# Redesigning a nanobody against a Pseudomonas N-acetyltransferase domain-containing protein

Target sequence: MLALHTEQLYFRTMVESDWPLFLRLHSEPQTMQFVFGEIAEEQIRKGFDHRLPAWTPQSEHWLCLVVVDKASEQELGVSGFRILSPGHAEVGTLLLPEFQGKGFGTESRRAIIDYAAAIGLESLESTVTDGNIASCKVLEKCGFVFERRVPHAYQIGDQWFDDLIYQLRLT

Starting nanobody: QVQLQESGGGLVQAGGSLRLSCVASGRTLDDRRLVWFRQAPGKERKFVAAIYRDGTRYAESVKGRFTISRDNAKNTVHLQMNSLKPEDTAVYYCHSEYSGALVDYWGKGTQVTVSS

Computed backbone of the complex, before any changes:
């Protein structure tokens, strides 16, 4: 059983009953503005199902944790990582709009970093769309350093967007 | 806007070979993690192979028989499948993820059928 806590937060594995939360996170325009516009519910469901199997360090899917506020028991969003290569993972966090800009993103990221280090990962990366200043600030507060730009990483409508890759060494 | 299109599936006899391709549109595959999964009838979707930068990973059941590779200039990932066995019969899916937003993209799949 995962026992991950911070001062204000605890984390639990995602289960079937979390579908409404996961759907909302991927349907909110404010949350998705730097991703791909609307995502078909069918694709969101496939992603949800892909994250439900029990996670181990040998898993090829995300460790996807529900972020919960201790005081209110409100579910704030999801956070976690996936293994990209031996010893190296990609981190990600989505918070509901009403919980953004309140320090929860930084607090949850620090907890995920600590867990990644505890299980022996050597480095982490995160991808942020160029222009997503808030996400860049969270990464910088957590010690991530800009590494590279990926030009024309993806397209929304007729416009191409760049990705920014940030890195954090754990060892 | 992001689409993954698999091709190259078909019917082949045991011991034969097939080469699957996955072409992306609406995103570049440069320096990104790409994964092949497969799903046999009535079974869960299972990992086959992944490529990230120059590193590759394989499911134990396909090591030595399958090779994943990438052609960034053509925005394409390939899966070379040799020494095919009836248990390799499945729909093969190309999969890509985006960090930060926990967003998945799955292709529609390509059928591979290996007859004994």
């Amino acid at each position: 059983m995962l026992a991950l806590h911070t001062e204000q937060l605890y984390f639990r594995t995602m289960v079937e009953s979390d579908w409404p939360l996961f759907l909302r996170l991927h349907s909110e325009p404010q949350t998705m503005q730097f991703v791909f516009g609307e995502i078909a519910e069918e694709q969101i469901r496939k992603g949800f199902d892909h994250r439900l199997p029990a996670w181990t360090p040998q898993s090829e899917h995300w460790l996807c944790l529900v972020v919960v506020d201790k005081a209110s028991e409100q579910e704030l969003g999801v956070s976690g990582f996936r293994i990209l290569s031996p010893g190296h993972a990609e981190v990600g966090t989505l918070l509901l709009p009403e919980f953004q800009g309140k320090g929860f993103g930084t607090e949850s990221r620090r907890a995920i970093i600590d867990y990644a280090a505890a299980i022996g990962l050597e480095s982490l990366e995160s991808t942020v769309t160029d222009g997503n200043i808030a996400s860049c600030k969270v990464l910088e507060k957590c010690g991530f350093v800009f590494e590279r730009r990926v030009p024309h990483a993806y397209q929304i409508g007729d416009q191409w967007f760049d990705d920014l890759i940030y890195q954090l060494r754990l060892t | 806007q992001v689409q993954l299109q698999e091709s190259g599936g078909g019917l082949v006899q045991a011991g034969g070979s097939l080469r699957l391709s996955c072409v992306a549109s609406g995103r570049t595959l440069d320096d990104r993690r790409l994964v092949w999964f497969r799903q046999a009838p009535g079974k869960e979707r299972k990992f086959v192979a992944a490529i990230y930068r120059d590193g590759t990973r394989y499911a134990e059941s396909v090591k030595g028989r399958f090779t994943i590779s990438r052609d960034n200039a053509k925005n394409t990932v390939h899966l070379q499948m040799n020494s095919l066995k009836p248990e390799d019969t499945a729909v093969y899916y190309c999969h890509s993820e985006y960090s930060g937003a926990l967003v998945d993209y799955w292709g529609k799949g390509t059928q591979v059928t290996v007859s004994s």

The site combines target helices bearing His26, His50 and Arg51, strands bearing Arg82, Leu84, Glu90, Glu125 and Thr127, and loops bearing Val35, Phe36 and Trp62. All three binder CDRs reach it, as does some framework. Numbering is sequential along each chain, not an antibody scheme.

Every structure and binding outcome here is computed, not measured. Each round modifies the incumbent, the best design so far.

## Round 1: p.Ser99Glu, p.Asp104Tyr

In CDR3, Ser99 hydrogen-bonds to target Glu90 and Thr127, and Asp104 forms a salt bridge with target Arg51. The variant's predicted affinity sinks below the incumbent's. Both new side chains merely pack, so lost polar bonds may be responsible, along with placing an acid near target Glu90.

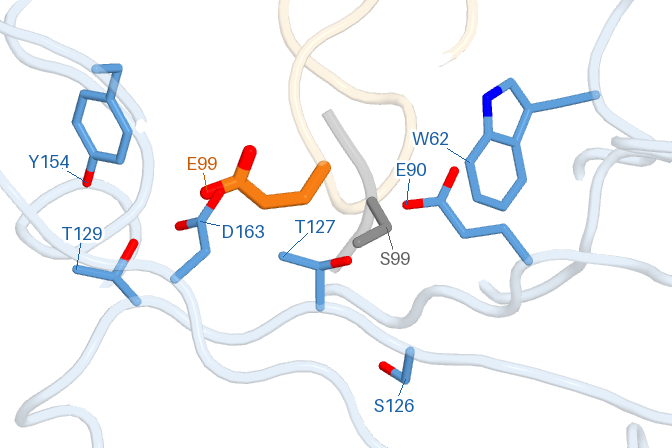
p.Ser99Glu near target Glu90 and Thr127, with the old side chain gray, the new one orange and target residues blue. Here and below, any dashes link polar atoms that lie close in one sampled model; only those that persist from model to model count as bonds in the text.

## Round 2: p.Tyr52Gln, p.Tyr105Phe

CDR2's Tyr52 lies against target Leu84 and hydrogen-bonds to Glu125; CDR3's Tyr105 rests on target Phe36. The variant is predicted to bind about as well as the incumbent, which stays. Gln52 bonds to the backbone of target Leu84, perhaps compensating, while Phe105 preserves the aromatic contact.

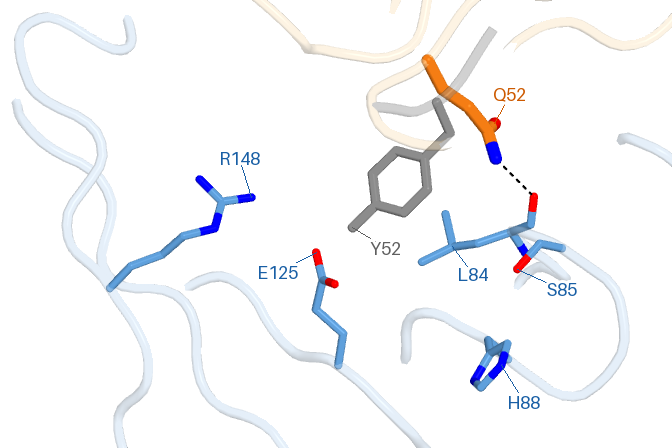
p.Tyr52Gln beside target Leu84 and Glu125.

## Round 3: p.Asp30Ser, p.Asp31Val, p.Tyr52Asp, p.Glu97Gln

In CDR1, Asp30 grazes target Val150 and Asp31 pairs with target Arg148. Tyr52 covers target Leu84, and CDR3's Glu97 engages target Trp62 and Arg82. With these replacements, modelled binding drops. Val31 meets target Val150 and Gln97 still bonds to Arg82, but both salt bridges go and Asp52 hardly reaches Leu84; any of these could matter.

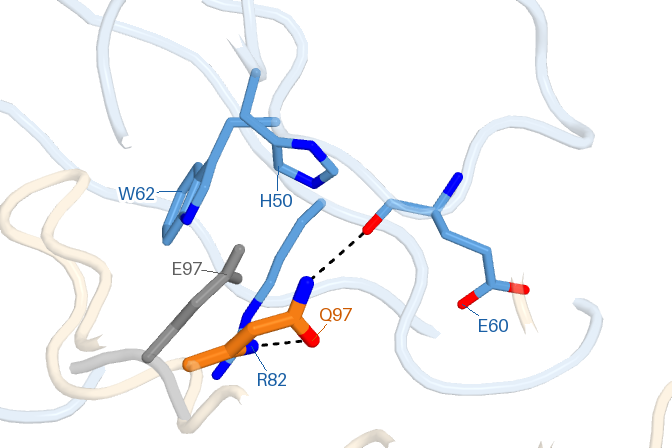
p.Glu97Gln beside target Trp62 and Arg82.

## Round 4: p.Arg27Ile, p.Arg33Met

In CDR1, Arg27 leans on target Tyr154, while Arg33 pairs with target Glu60 but sits near positively charged Arg82. Compared with the incumbent, this binder shows a predicted gain in affinity, and both replacements carry forward. Ile27 makes only glancing contacts, whereas Met33 packs against target Arg82 and Leu84. Relief of charge repulsion is plausible, though neither replacement is tested alone.

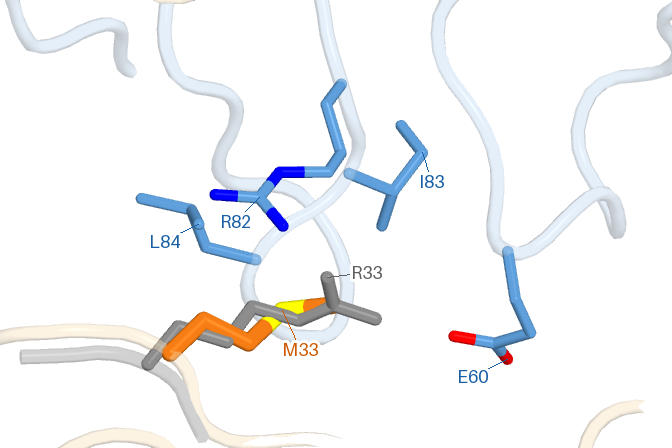
p.Arg33Met among target Glu60, Arg82 and Leu84.

## Round 5: p.Met33Tyr, p.Tyr52His, p.Arg57Met, p.Val103Lys

Met33 and Tyr52 share target Leu84, CDR2's Arg57 pairs with target Glu60, and CDR3's Val103 touches target Val35 and Ile39. Predicted affinity sinks far below the incumbent's. Tyr33 keeps its packing, but binder links to target Glu60 and Glu125 vanish. Lys103 also brings charge against the target's nonpolar Met32 and Val35, probably a poor match.

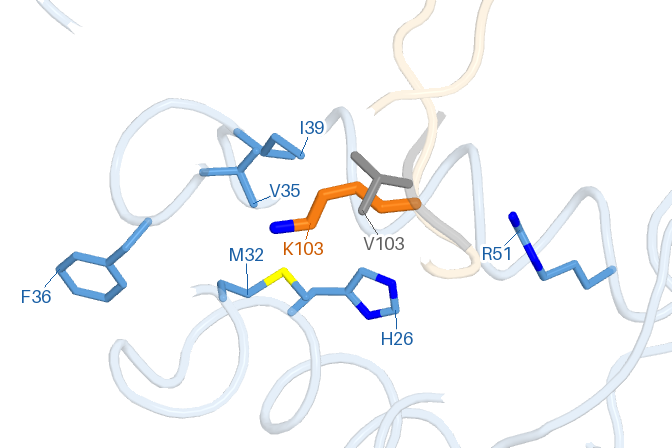
p.Val103Lys near target Met32, Val35 and Ile39.

## Round 6: p.Tyr52Phe, p.Ala101Val

Tyr52 offers its hydroxyl to target Glu125; CDR3's Ala101 has no consistent partner. The variant is predicted to be a weaker binder than the incumbent. Phe52 loses that hydrogen bond, while Val101 adds contact with target Val35 and Leu94. These contacts leave the cause uncertain.

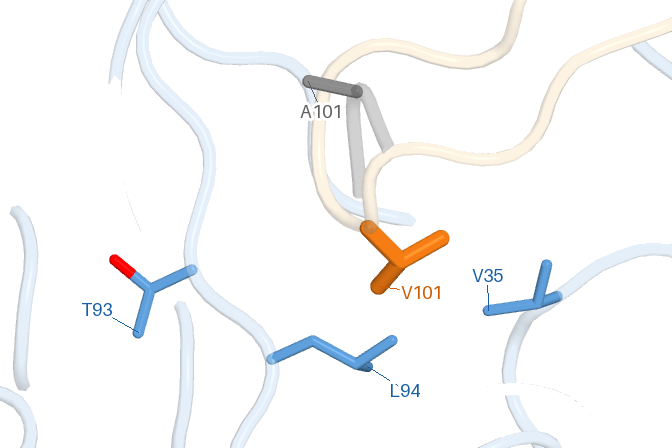
p.Ala101Val near target Val35 and Leu94, with the old binder overlaid on the new pose.

## Round 7: p.Gly26Asn, p.Met33Asn, p.Tyr52Phe, p.Asp104Pro

CDR1's Gly26 makes a backbone bond with target Gln155. Met33 and Tyr52 cover target Leu84, and Asp104 pairs with target Arg51. Modelled binding drops sharply. Asn26 keeps the backbone bond, but Asn33 packs poorly, and salt bridges to target Arg51 and Arg82 disappear along with the Glu125 hydrogen bond. Proline may also strain CDR3.

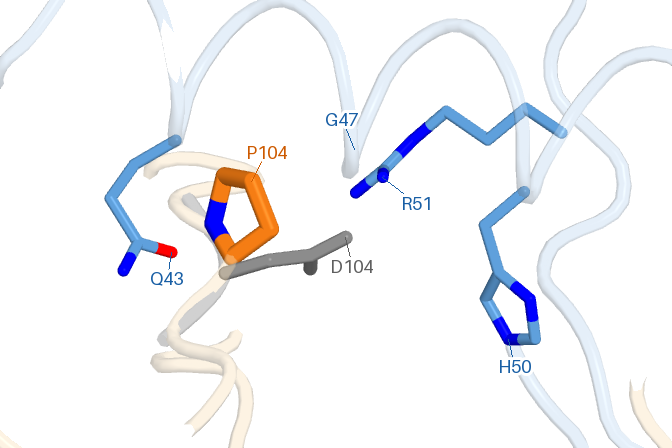
p.Asp104Pro beside target Gly47 and Arg51.

## Round 8: p.Arg57Gly, p.Tyr98Trp

Arg57 pairs with target Glu60, while CDR3's Tyr98 touches target Phe36 and Tyr154 and hydrogen-bonds to Asp163. Against the incumbent, this binder shows a predicted loss of affinity. Gly57 has no lasting contact and Trp98 retains only target Phe36, so either could contribute.

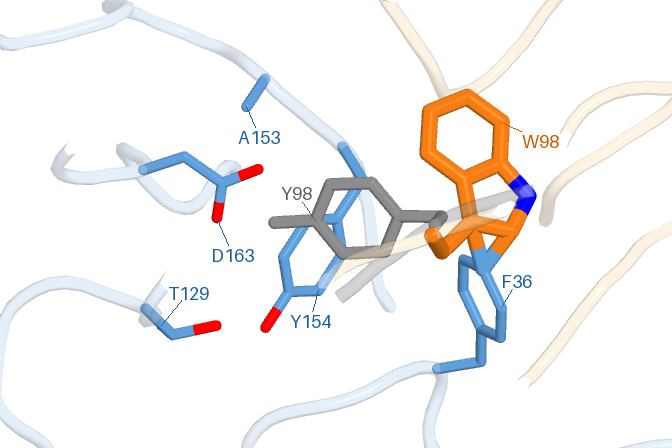
p.Tyr98Trp near target Phe36, Tyr154 and Asp163.

## Round 9: p.Glu97Leu, p.Ser99Leu, p.Ala101Gln, p.Tyr105Lys

Glu97 bridges target Arg51 and Arg82. In this incumbent, Ser99 and Ala101 lack stable partners and Tyr105 skims target Gln43. Predicted affinity stays roughly level, so the incumbent remains. Leu97 packs against target Trp62 and Arg82, and Leu99 reaches target Met32, Val35 and Ile39. New nonpolar contact may offset the lost salt bridges.

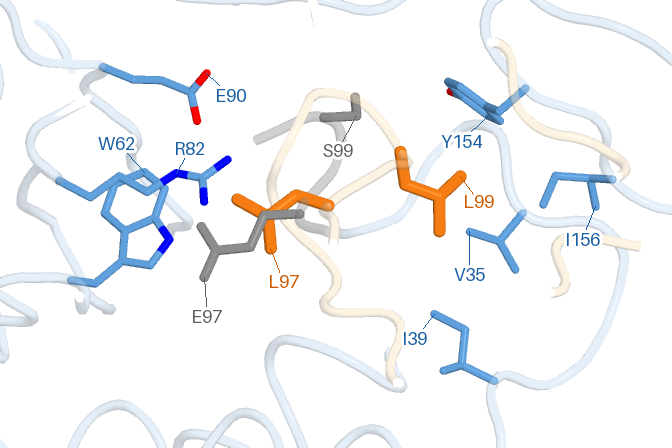
p.Ser99Leu and p.Glu97Leu among target Val35, Ile39, Trp62 and Arg82.

## Round 10: p.Glu97Ala, p.Gly100Pro, p.Ala101Gly, p.Asp104Tyr

Glu97 and Asp104 both pair with target Arg51, Gly100 brushes target Thr127, and Ala101 is largely free. The variant is expected to bind more weakly than the incumbent. Tyr104 packs broadly, including against target His50 and Trp62, but Ala97 and Pro100 make little contact. Removing both acids beside the target's arginines may outweigh that packing.

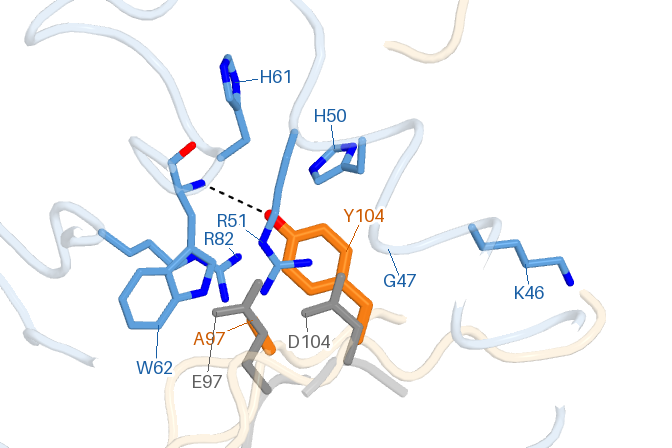
p.Asp104Tyr and p.Glu97Ala near target His50, Arg51, Trp62 and Arg82.

## Round 11: p.Tyr52Leu, p.Tyr98Met, p.Gly100Asp, p.Asp104Glu

Tyr52 and Tyr98 hydrogen-bond to target Glu125 and Asp163, respectively; Gly100 lies near target Thr127, and Asp104 pairs with target Arg51. Computed binding drops steeply. Glu104 keeps the salt bridge, so that pairing alone is insufficient. Both tyrosine hydrogen bonds go, and Asp100 presses a charge against target Val128, which may be costly.

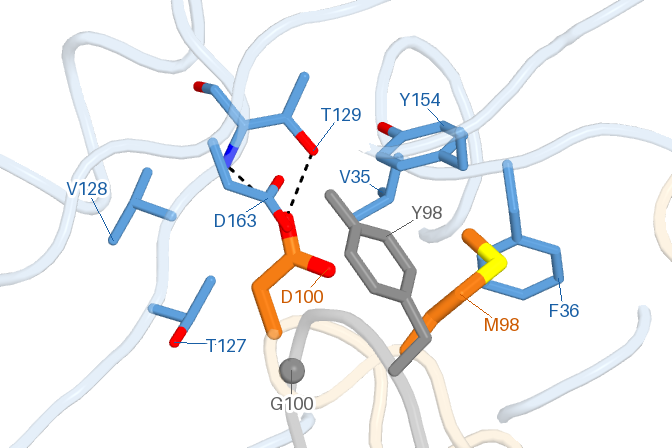
p.Tyr98Met and p.Gly100Asp near target Phe36, Val128 and Asp163.

## Round 12: p.Ile27Arg, p.Gly55Tyr, p.Gly100Ser, p.Val103Leu

Ile27 and Gly100 only graze target Tyr154 and Thr127, respectively. CDR2's Gly55 has no regular partner, and Val103 touches target Val35 and Ile39. This binder shows a predicted gain in affinity and becomes the incumbent, with all four replacements.

The restored Arg27 pairs with target Asp163, and Tyr55 covers target Ser85 and Pro86. Ser100 bonds to the backbone of target Thr127, while Leu103 meets target His26 and Ile39. Binder Arg32 also gains a salt bridge with target Glu90. Filling underused positions probably helps, but the credit cannot be divided.

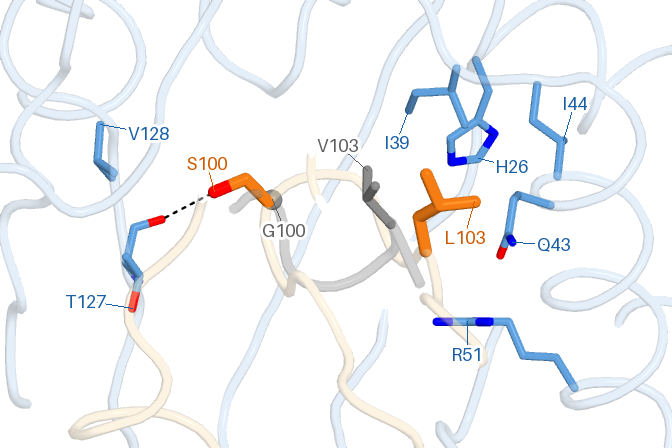
p.Val103Leu and p.Gly100Ser near target His26, Ile39 and Thr127.

## Round 13: p.Tyr52Trp, p.Arg57Lys, p.Ala101Val, p.Tyr105Phe

Tyr52 now also touches target His88, while Arg57, Ala101 and Tyr105 rest on target Glu60, Val35 and Phe36, respectively. Predicted affinity stays about level, and the incumbent is kept. Trp52 packs widely, Lys57 pairs with target Glu60, and Val101 and Phe105 keep their predecessors' partners. Similar chemistry seems to do similar work.

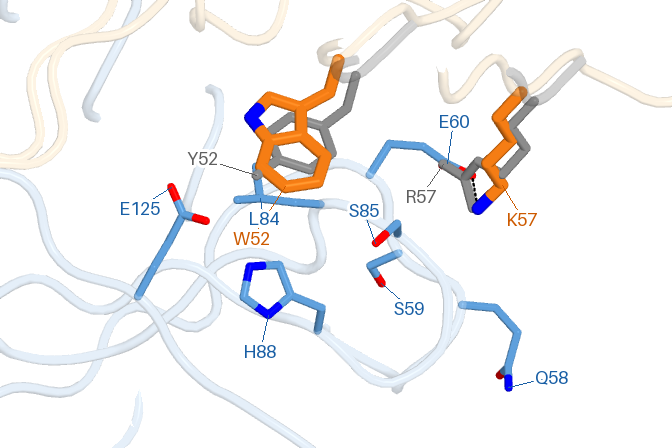
p.Tyr52Trp and p.Arg57Lys near target Glu60, Leu84, His88 and Glu125.

## Round 14: p.Tyr52Phe, p.Ser99Gly

Tyr52 and Ser99 hydrogen-bond to target Glu125 and Glu90, respectively. The variant is predicted to bind much like the incumbent, which holds its place. Both bonds go, suggesting that neither hydroxyl is essential here. Phe52 still covers target Leu84, and binder Arg53 switches from target Glu147 to Glu125, possibly compensating.

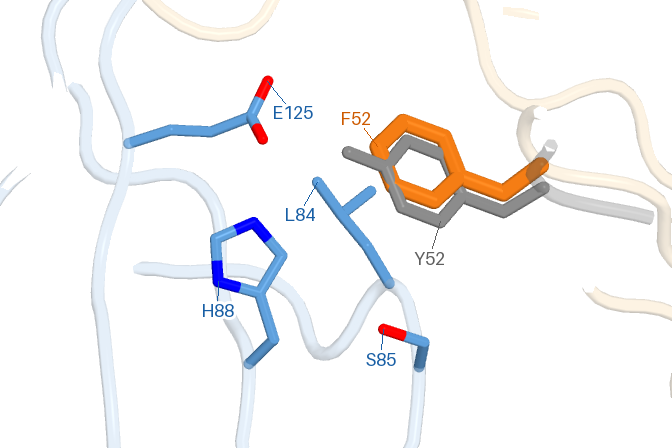
p.Tyr52Phe beside target Leu84, His88 and Glu125.

## Round 15: p.Tyr52Thr, p.Tyr55Leu

Tyr52 covers target Leu84 and His88, and Tyr55 covers target Ser85 and Pro86. Modelled binding drops. Thr52 loses steady contact and Leu55 scarcely reaches target Ser85, suggesting that these smaller side chains cannot span this surface.

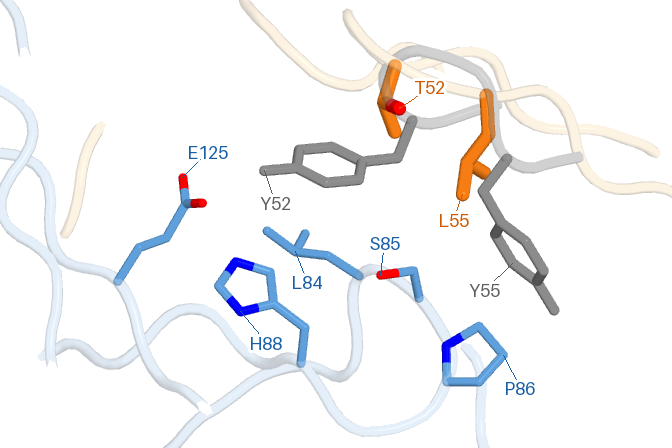
p.Tyr52Thr and p.Tyr55Leu near target Leu84, Ser85 and Pro86.

## What the target wants

The best design comes from round 12. It is predicted to bind better than the start, with a confidently modelled interface, and differs by p.Arg33Met, p.Gly55Tyr, p.Gly100Ser and p.Val103Leu.

Best sequence: QVQLQESGGGLVQAGGSLRLSCVASGRTLDDRMLVWFRQAPGKERKFVAAIYRDYTRYAESVKGRFTISRDNAKNTVHLQMNSLKPEDTAVYYCHSEYSSALLDYWGKGTQVTVSS

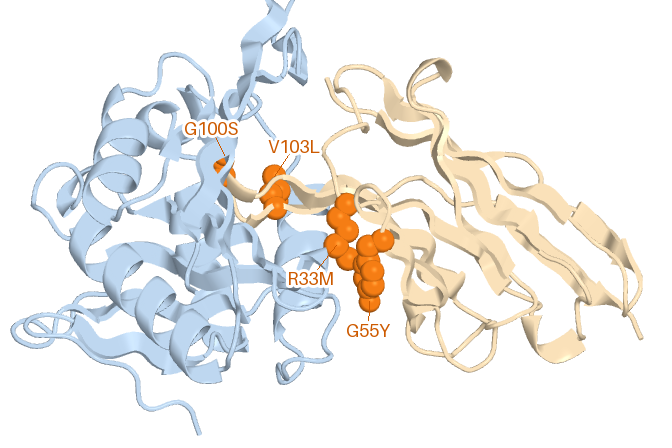
The final complex, with the target pale blue, the binder pale orange and side chains that differ from the start as orange spheres.

Because replacements come in groups, preferences at single positions are inferences. The predictions favor an uncharged, flexible methionine at binder position 33, against target Arg82 and Leu84, and aromatic rings at 52 and 55 along target Leu84 to His88, although glutamine at 52 can be tolerated. They favor keeping binder Arg27 and Arg32 opposite target Asp163 and Glu90, and a basic residue at 57 near target Glu60.

In CDR3, they favor Tyr98 against target Phe36, a small polar Ser100 by target Thr127, and nonpolar Leu102 and Leu103 against target Trp62 and Ile39. Binder Glu97 and Asp104 complement target Arg82 and Arg51; leucine can stand in at 97 alongside other changes, but every variant altering 104 has weaker predicted binding. Binder positions 99, 101 and 105 look more permissive.

The predictions argue against acids at binder positions 99 and 100, lysine at 103, short side chains at 52, and removing salt bridges without adding comparable contact.